Mutating a nanobody against an RCK N-terminal domain

A glutamate sits on one of the target's helices, a negative charge with a valine and a leucine for neighbours and an arginine one turn away. Beside this helix run strands that expose both nonpolar side chains and backbone. This surface belongs to an RCK N-terminal domain-containing protein from a marine sediment metagenome, and the binder is a nanobody.

Target sequence: MKQFIVLGLGRFGSAVATTLIELGHEVMGVDNDEEIVDALKDKITQAVQADITEERVLTELGVKNFDAAIVSIATDLETSILVAMMLKEMGLKYIIAKAQNNFPQRWYNGIGLNRANQPKTRSYIS

Starting nanobody: QVQLVESGGGLVQAGGSLRLSCGASGTITSNTLLGWYRQASGKQRELVASILQRGGPNYADSVKGRFTISRDNAKNTVYLQMNSLKPEDTAVYYCKAVNFGRRGTYDYWGQGTQVTVSS

Folding the sequences together gives this model.
Amino acid sequence: MKQFIVLGLGRFGSAVATTLIELGHEVMGVDNDEEIVDALKDKITQAVQADITEERVLTELGVKNFDAAIVSIATDLETSILVAMMLKEMGLKYIIAKAQNNFPQRWYNGIGLNRANQPKTRSYIS
Amino acid sequence: QVQLVESGGGLVQAGGSLRLSCGASGTITSNTLLGWYRQASGKQRELVASILQRGGPNYADSVKGRFTISRDNAKNTVYLQMNSLKPEDTAVYYCKAVNFGRRGTYDYWGQGTQVTVSS
Repeated sequence: MKQFIVLGLGRFGSAVATTLIELGHEVMGVDNDEEIVDALKDKITQAVQADITEERVLTELGVKNFDAAIVSIATDLETSILVAMMLKEMGLKYIIAKAQNNFPQRWYNGIGLNRANQPKTRSYIS
Repeated sequence: QVQLVESGGGLVQAGGSLRLSCGASGTITSNTLLGWYRQASGKQRELVASILQRGGPNYADSVKGRFTISRDNAKNTVYLQMNSLKPEDTAVYYCKAVNFGRRGTYDYWGQGTQVTVSS
């Protein structure tokens, strides 16, 4: 049993979060959208409405104490990189990001991100 | 708006135990992080422990294995069980609430309760 934080609870992030629950893990999910958070609060260990681009939010939630973070922001690449960099600076070992656009997966690997892009199957955590 | 009232502080011998309580009222939701900070004389205020409505607690390294945070969601009360107390744990202990939300993150603090650990 491990503890995961899923940052962004769109279609992919929600699927990852619920899959990790089914596998017997603890999951905190974070999204700025109240309706998304409300829909998941009874399906995962903890759902939090917050702005995940705010560094203070990540610090207060104690993200460094999680075994891994999944970055699943349905925004542009810049926001995903910003959040991943903040997590890395906080000392989180395993950061898994959804590949979202025409940037090569090696770009994500270059900043320490792992591939996790199969939401209807078991997530791969390297 | 959140109001926080601490209790349970006092004087205790080294190796002893204390249990702090903090009653929270006002806007307390599943988005409210409750926790304890402490400030020793001449030092900066530091995190001791925090906990959301569900999920695992977060502890400072200096208190892991000795202190336990717990939360009674029905009463909106957070507890800090402090075991194996050391003189270095002497401080004013503050209850803190953090409300996360779309429009920002807001802090609320209690008045503090003194914990003194004698050798």

All structures and binding effects described here are predicted by computer, not measured in a laboratory. Residues are numbered sequentially along each chain, with no antibody numbering scheme. Each step mutates the reference, meaning the best design so far, and is compared with it.

We begin with N31T in CDR1, where the predicted bond with the target is weaker than in the reference. The binder's Asn31 rests against the target's Val48 and Gln49 and hydrogen bonds to the Gln49 backbone. Threonine keeps only the Val48 contact, probably because its hydroxyl cannot reach as far as the asparagine amide.

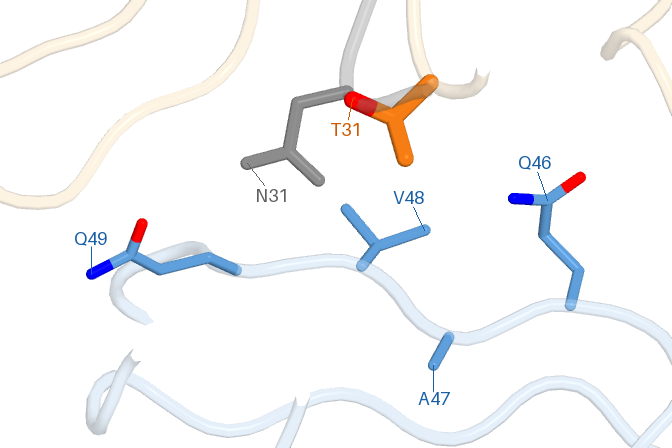
N31T beside target Val48 and Gln49, with the old side chain in gray, the new one in orange and target residues in blue. Throughout, dashed lines are the polar contacts of just the one model drawn; the discussion ignores those that don't recur across predictions.

F100L, in CDR3, gives a much worse predicted binder. The binder's Phe100 lies between strand and helix, against the target's Val48, Ala50, Val57, Glu60 and Leu61. Leucine reaches only Val48 and Leu61, and the binder also loses contacts with target Gln46 and Glu54. Being nonpolar is apparently not enough here without the breadth of the ring.

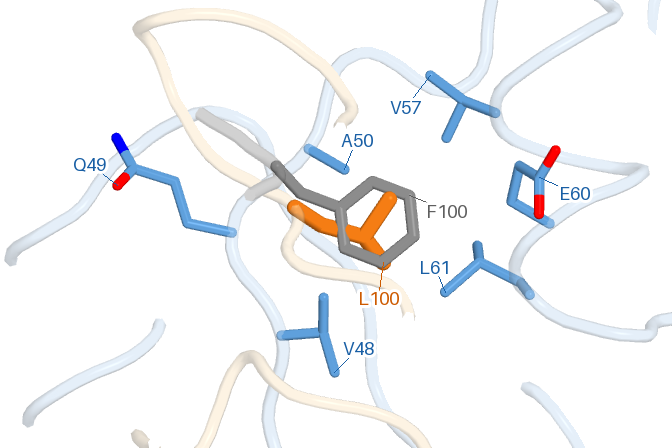
F100L with target Val48, Ala50, Val57, Glu60 and Leu61.

Next door, G101N seems not to matter for predicted binding. The binder's Gly101 only grazes the target's Gln49, Ala50 and Asp51, and asparagine merely brushes Gln49. The added side chain finds no real partner, and the reference stays.

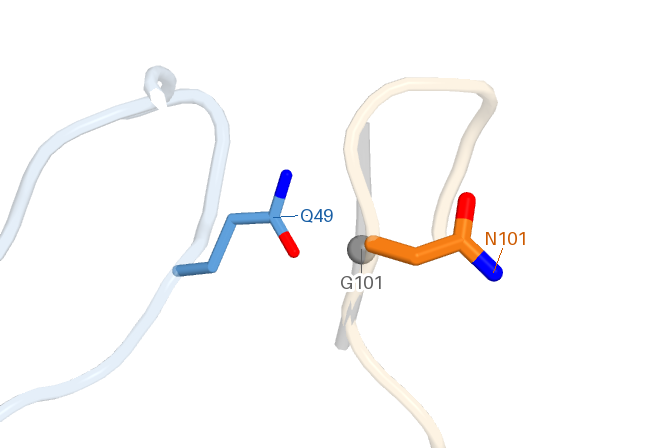
G101N near target Gln49.

For R54W in CDR2, the predicted outcome is a loss of affinity. The binder's Arg54 hydrogen bonds to the backbone of target Lys41 and Thr45, while its own backbone bonds to Gln46. Tryptophan gives up the Lys41 and Thr45 bonds, though it lies against Met28, Thr45 and Gln46 and adds a bond to Gln46. The new packing does not compensate, which suggests that this spot prefers a flexible, positive hydrogen bond donor.

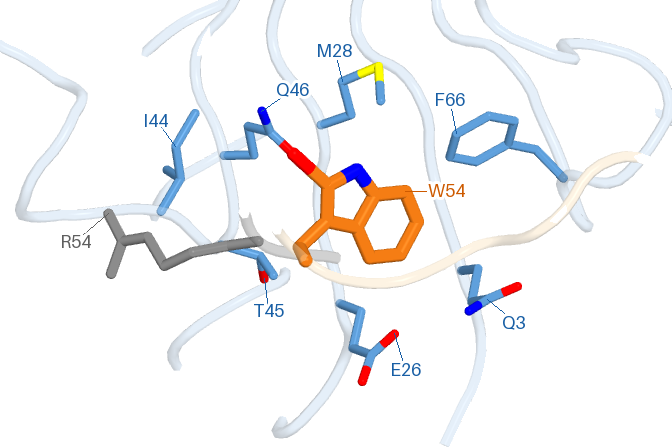
R54W with target Met28, Thr45 and Gln46.

With S30Y, S50K, G56S and R102G together, predicted affinity is roughly maintained. The binder's Ser30, Ser50 and Gly56 hardly meet the target. Now Tyr30 leans on target Lys41, Gln46 and Ala47 and bonds to the Ala47 backbone, Lys50 bonds to the backbone of Thr59 and Glu60, and Ser56 bonds to Gln3 and Glu26. Meanwhile, removing the binder's Arg102 costs its packing on target Asn32, and the binder's Asn58 lets go of Asn65. Gains and losses may cancel, and none of these mutations is kept.

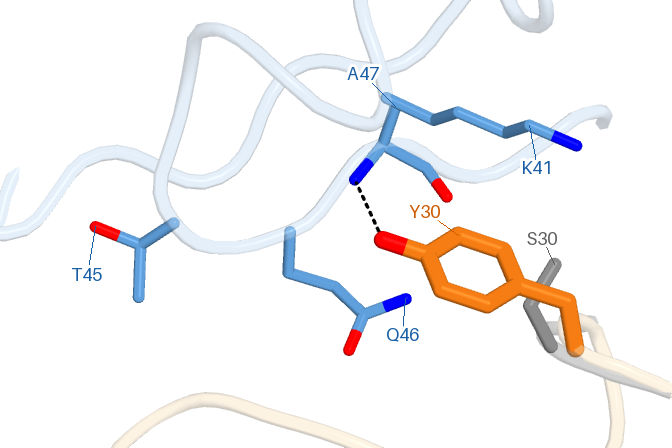
S30Y with target Lys41, Gln46 and Ala47.

In the variant combining L33I, G56E, F100Q and T105S, the modelled bond is far weaker than in the reference. The binder's Gln100 retains only target Ala50 from the patch that phenylalanine covers. Ser105 keeps threonine's hydrogen bond to target Glu54 but loses its packing on Arg56. Ile33 adds target Leu61 to the existing Glu60 contact, and Glu56 scarcely reaches the target. Given F100L, losing the ring is the likeliest cause, though this step cannot isolate it.

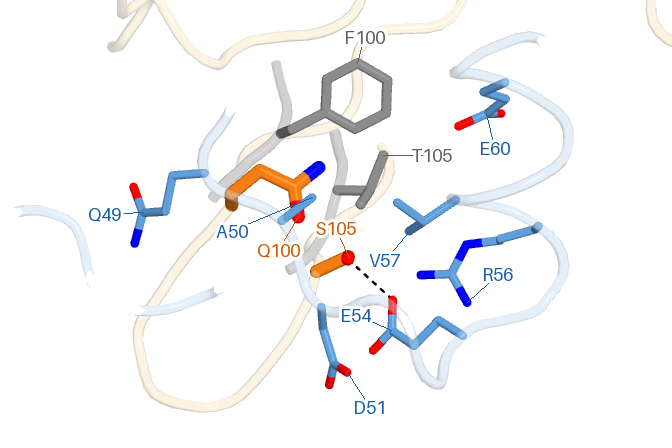
F100Q and T105S with target Ala50, Glu54, Arg56, Val57 and Glu60.

S50D, L52V, R54E and T105R make a much worse predicted binder. The variant has no reliable placement on the target, so we can reason only from the old contacts. Valine shortens the binder's Leu52, which rests on target Met28 and Gln46, and glutamate reverses the charge of the binder's Arg54. Asp50 would sit near the target's negative Glu60, and Arg105 near its positive Arg56. Any of these could contribute.

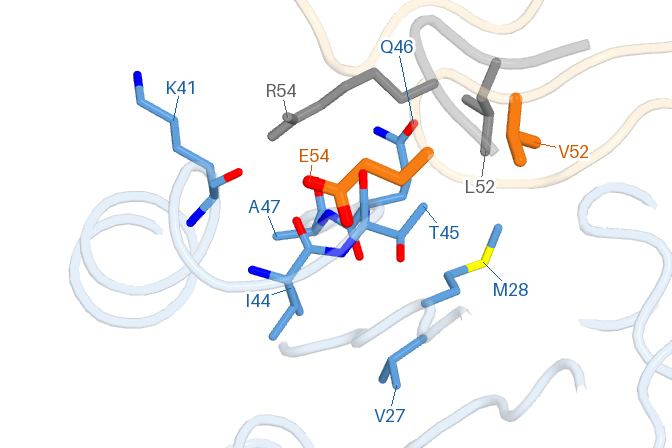
R54E and L52V, laid onto the reference pose, near target Met28, Lys41, Thr45 and Gln46.

F100H seems to hurt predicted binding severely. This single mutation leaves the model unable to settle how the chains meet. Histidine is flat and aromatic, but smaller and more polar than phenylalanine, and presumably a poor match for the target's Val48, Val57 and Leu61.

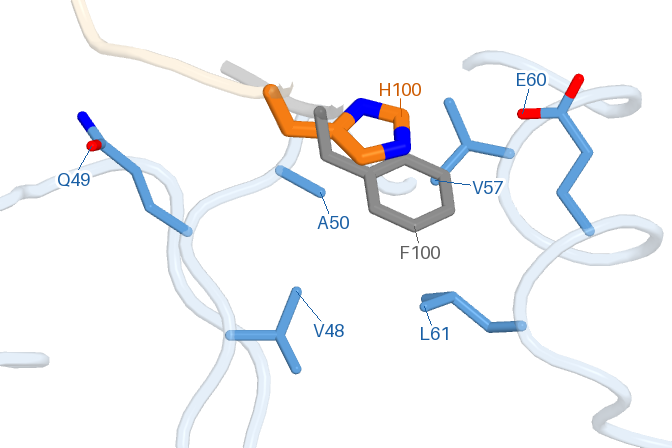
F100H with target Val48, Ala50, Val57, Glu60 and Leu61.

For S30R, N58K, K96R and D107N, the prediction is essentially no change in affinity. The binder shifts, with Arg30 forming a salt bridge to target Asp38, and Lys58 forming one to Asp67 while bonding to the Asn65 backbone. Arg96 preserves lysine's salt bridge with target Glu60. Asn107 hydrogen bonds to Glu60 where aspartate had a salt bridge with Arg56. Some contacts elsewhere are exchanged too. The new charge pairs bring no net benefit, perhaps because water competes for them, and the reference stands.

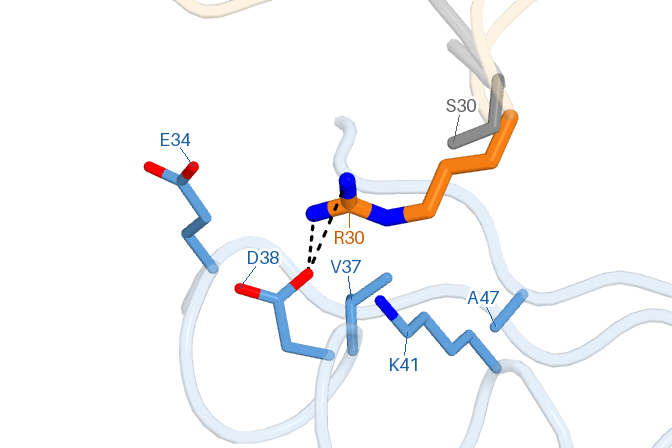
S30R with target Val37, Asp38 and Lys41.

The R54K variant's predicted affinity increases. Like arginine, the binder's Lys54 bonds to the backbone of target Lys41 and keeps the main-chain bond to Gln46. It drops the Thr45 bond but rests against Gln46 and gains a salt bridge with Asp42. Together with R54W, this suggests that a positive tip suits the spot and that lysine places it better. R54K is carried into the new reference.

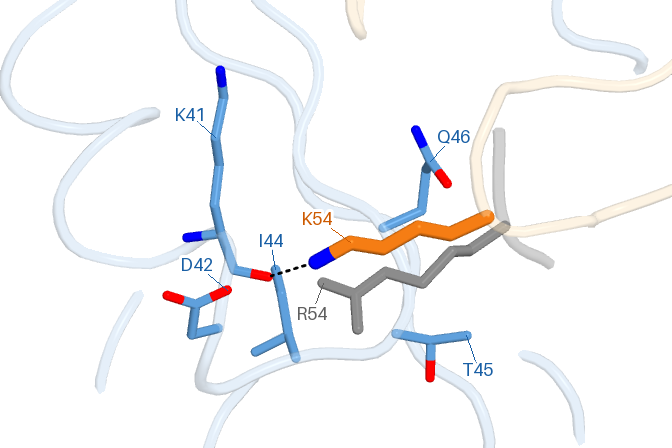
R54K with target Lys41, Asp42, Thr45 and Gln46.

With L33R in CDR1, the predicted bond is far weaker than in that reference. The binder's Leu33 lies against target Glu60. Arginine keeps this contact and bonds to the Glu60 backbone, but forms no salt bridge. A few contacts appear elsewhere, and the binder's Thr105 loses its bond to target Glu54. These changes do not explain so large a drop, though confining a charge without a partner may be costly.

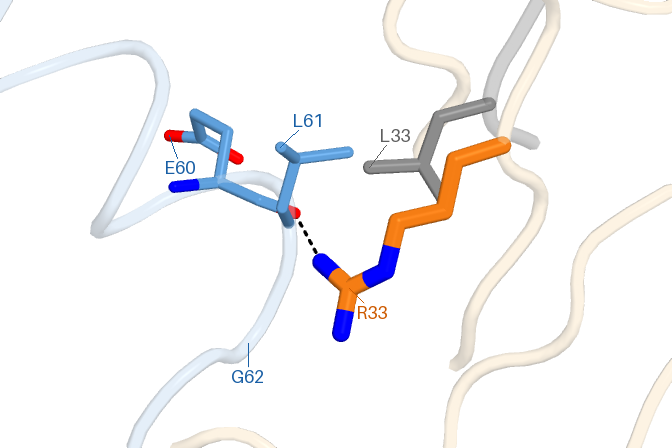
L33R with target Glu60, Leu61 and Gly62.

N31M, Q53S, K96N and F100N yield a much worse binder in the prediction, with no trustworthy arrangement of the complex. Methionine cannot make the bond from the binder's Asn31 to the target's Gln49 backbone, Asn96 lacks the charge to pair with target Glu60, and Asn100 puts a small polar group in place of the ring. The binder's Gln53 only skims target Gln46. The loss fits the earlier steps at positions 31 and 100, but cannot be divided among the mutations.

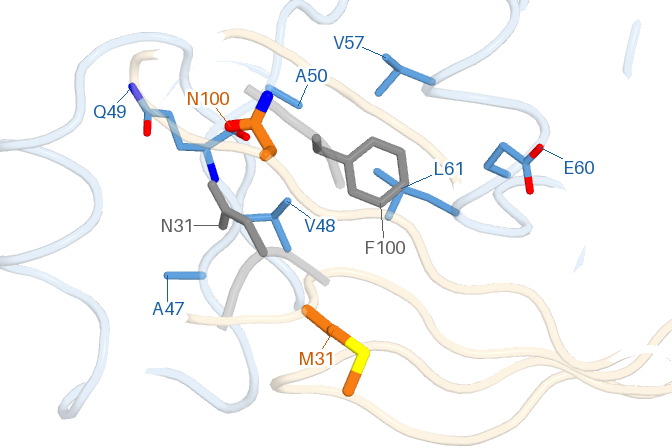
F100N and N31M, laid onto the reference pose, near target Val48, Gln49, Val57 and Leu61.

N58L, in CDR2, seems to help predicted binding. The binder's Asn58 hydrogen bonds to target Asn65, whereas leucine nestles against Gln3, Asn65 and Phe66. The whole binder shifts: its backbone at Ser30 and Thr32 bonds to target Gln46, Leu33 moves from target Glu60 to Leu61, Leu52 leaves Gln46, and Lys54 loses its salt bridge. Covering the target's Phe66 may be worth more than an exposed hydrogen bond, although the shift could also contribute. N58L joins R54K in the reference.

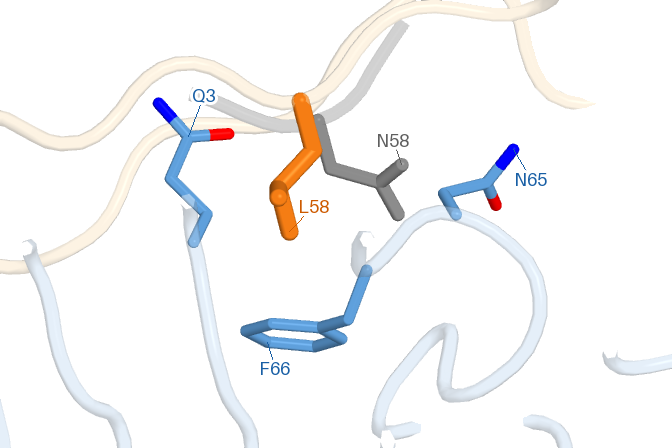
N58L with target Gln3, Asn65 and Phe66, the old binder laid onto the new pose.

For L52W, G56L, Y59F and T105V, the predicted outcome is a gain of affinity. In the reference, the binder's Leu52 covers target Met28, Thr45 and Phe66. Now Leu56 covers them, in place of a glycine whose backbone bonds to target Glu26, while Trp52 spans Met28, Gln46, Val48 and Leu61. The binder's Phe59 makes a backbone bond to target Asn65, which tyrosine hardly approached. Val105 keeps threonine's contacts with target Arg56 and Glu60 and adds Val57.

Elsewhere, the binder's Lys54 regains its salt bridge, while its Thr32 and Gln53 lose backbone bonds to target Gln46. Broader nonpolar coverage is a plausible reason for the gain, but no mutation can be credited alone. All four are carried forward.

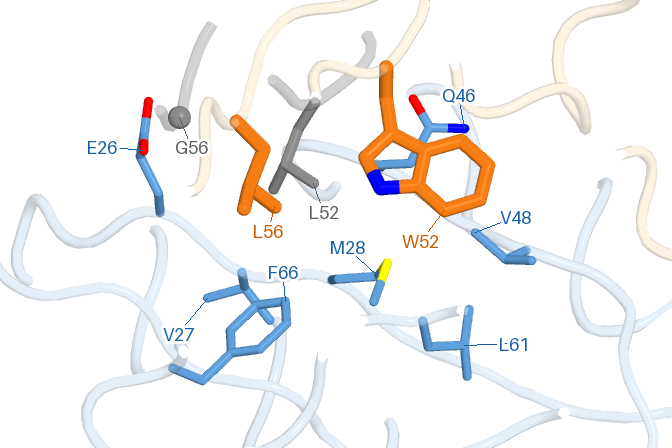
L52W and G56L with target Met28, Gln46, Val48, Leu61 and Phe66.

With D107E in CDR3, predicted affinity is about maintained. At this binder position, aspartate and glutamate both form a salt bridge with target Arg56 and sit near the like charge of Glu60. The extra length changes neither relationship, and Asp107 stays.

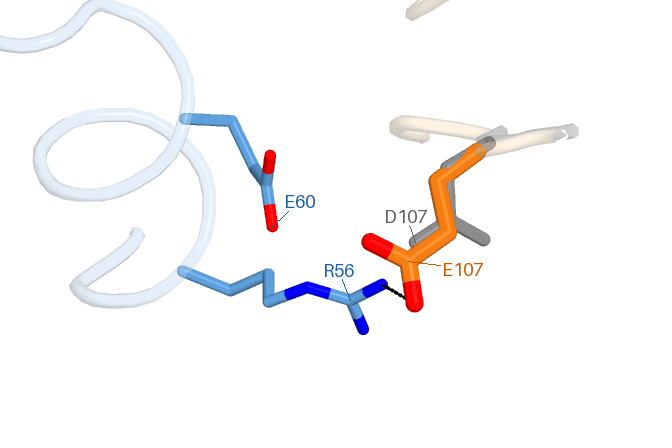
D107E with target Arg56 and Glu60.

In the F100Y variant, the computed bond is far weaker than in the reference. The binder's Tyr100 hydrogen bonds to target Glu60 but loses phenylalanine's packing across the patch. The binder's Val98, Arg102 and Val105 also lose contacts with target Glu60, Asn32 and Val57, respectively. The hydroxyl probably stops the ring from seating. As with the other replacements here, a change in shape or polarity appears poorly tolerated.

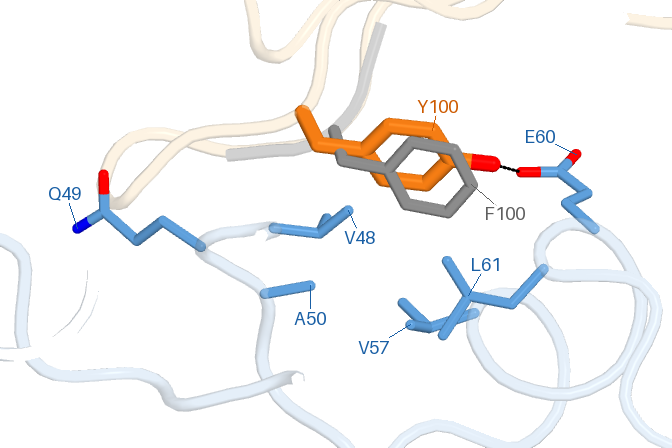
F100Y with target Val48, Ala50, Val57, Glu60 and Leu61.

The best design overall therefore carries L52W, R54K, G56L, N58L, Y59F and T105V. It is predicted to bind far better than the starting nanobody, and its interface is modelled with confidence.

Final nanobody: QVQLVESGGGLVQAGGSLRLSCGASGTITSNTLLGWYRQASGKQRELVASIWQKGLPLFADSVKGRFTISRDNAKNTVYLQMNSLKPEDTAVYYCKAVNFGRRGVYDYWGQGTQVTVSS

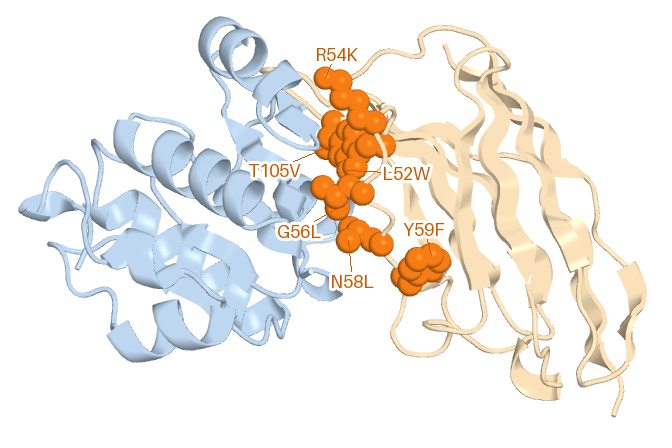
The whole final complex, with the target in pale blue, the binder in pale orange and side chains that differ from the start as orange spheres.

For this target, the predictions favor phenylalanine at binder position 100, covering the target's Val48, Ala50, Val57, Glu60 and Leu61. They also favor a nonpolar CDR2 face over the target's Met28, Leu61 and Phe66. Leu58 has support on its own, while Trp52 and Leu56 are supported only as a group with Phe59 and Val105.

Around this core, the predictions favor Asn31 reaching the target's Gln49 backbone and Lys54 reaching its Lys41 backbone and Asp42. The best design also pairs Lys96 with target Glu60 and Asp107 with target Arg56, though glutamate serves about equally at 107. The changes to avoid are any of the tested replacements for the binder's Phe100, arginine at 33, tryptophan at 54 and threonine at 31. Added hydrogen bonds and salt bridges do not reliably raise predicted affinity, least of all when they cost nonpolar packing.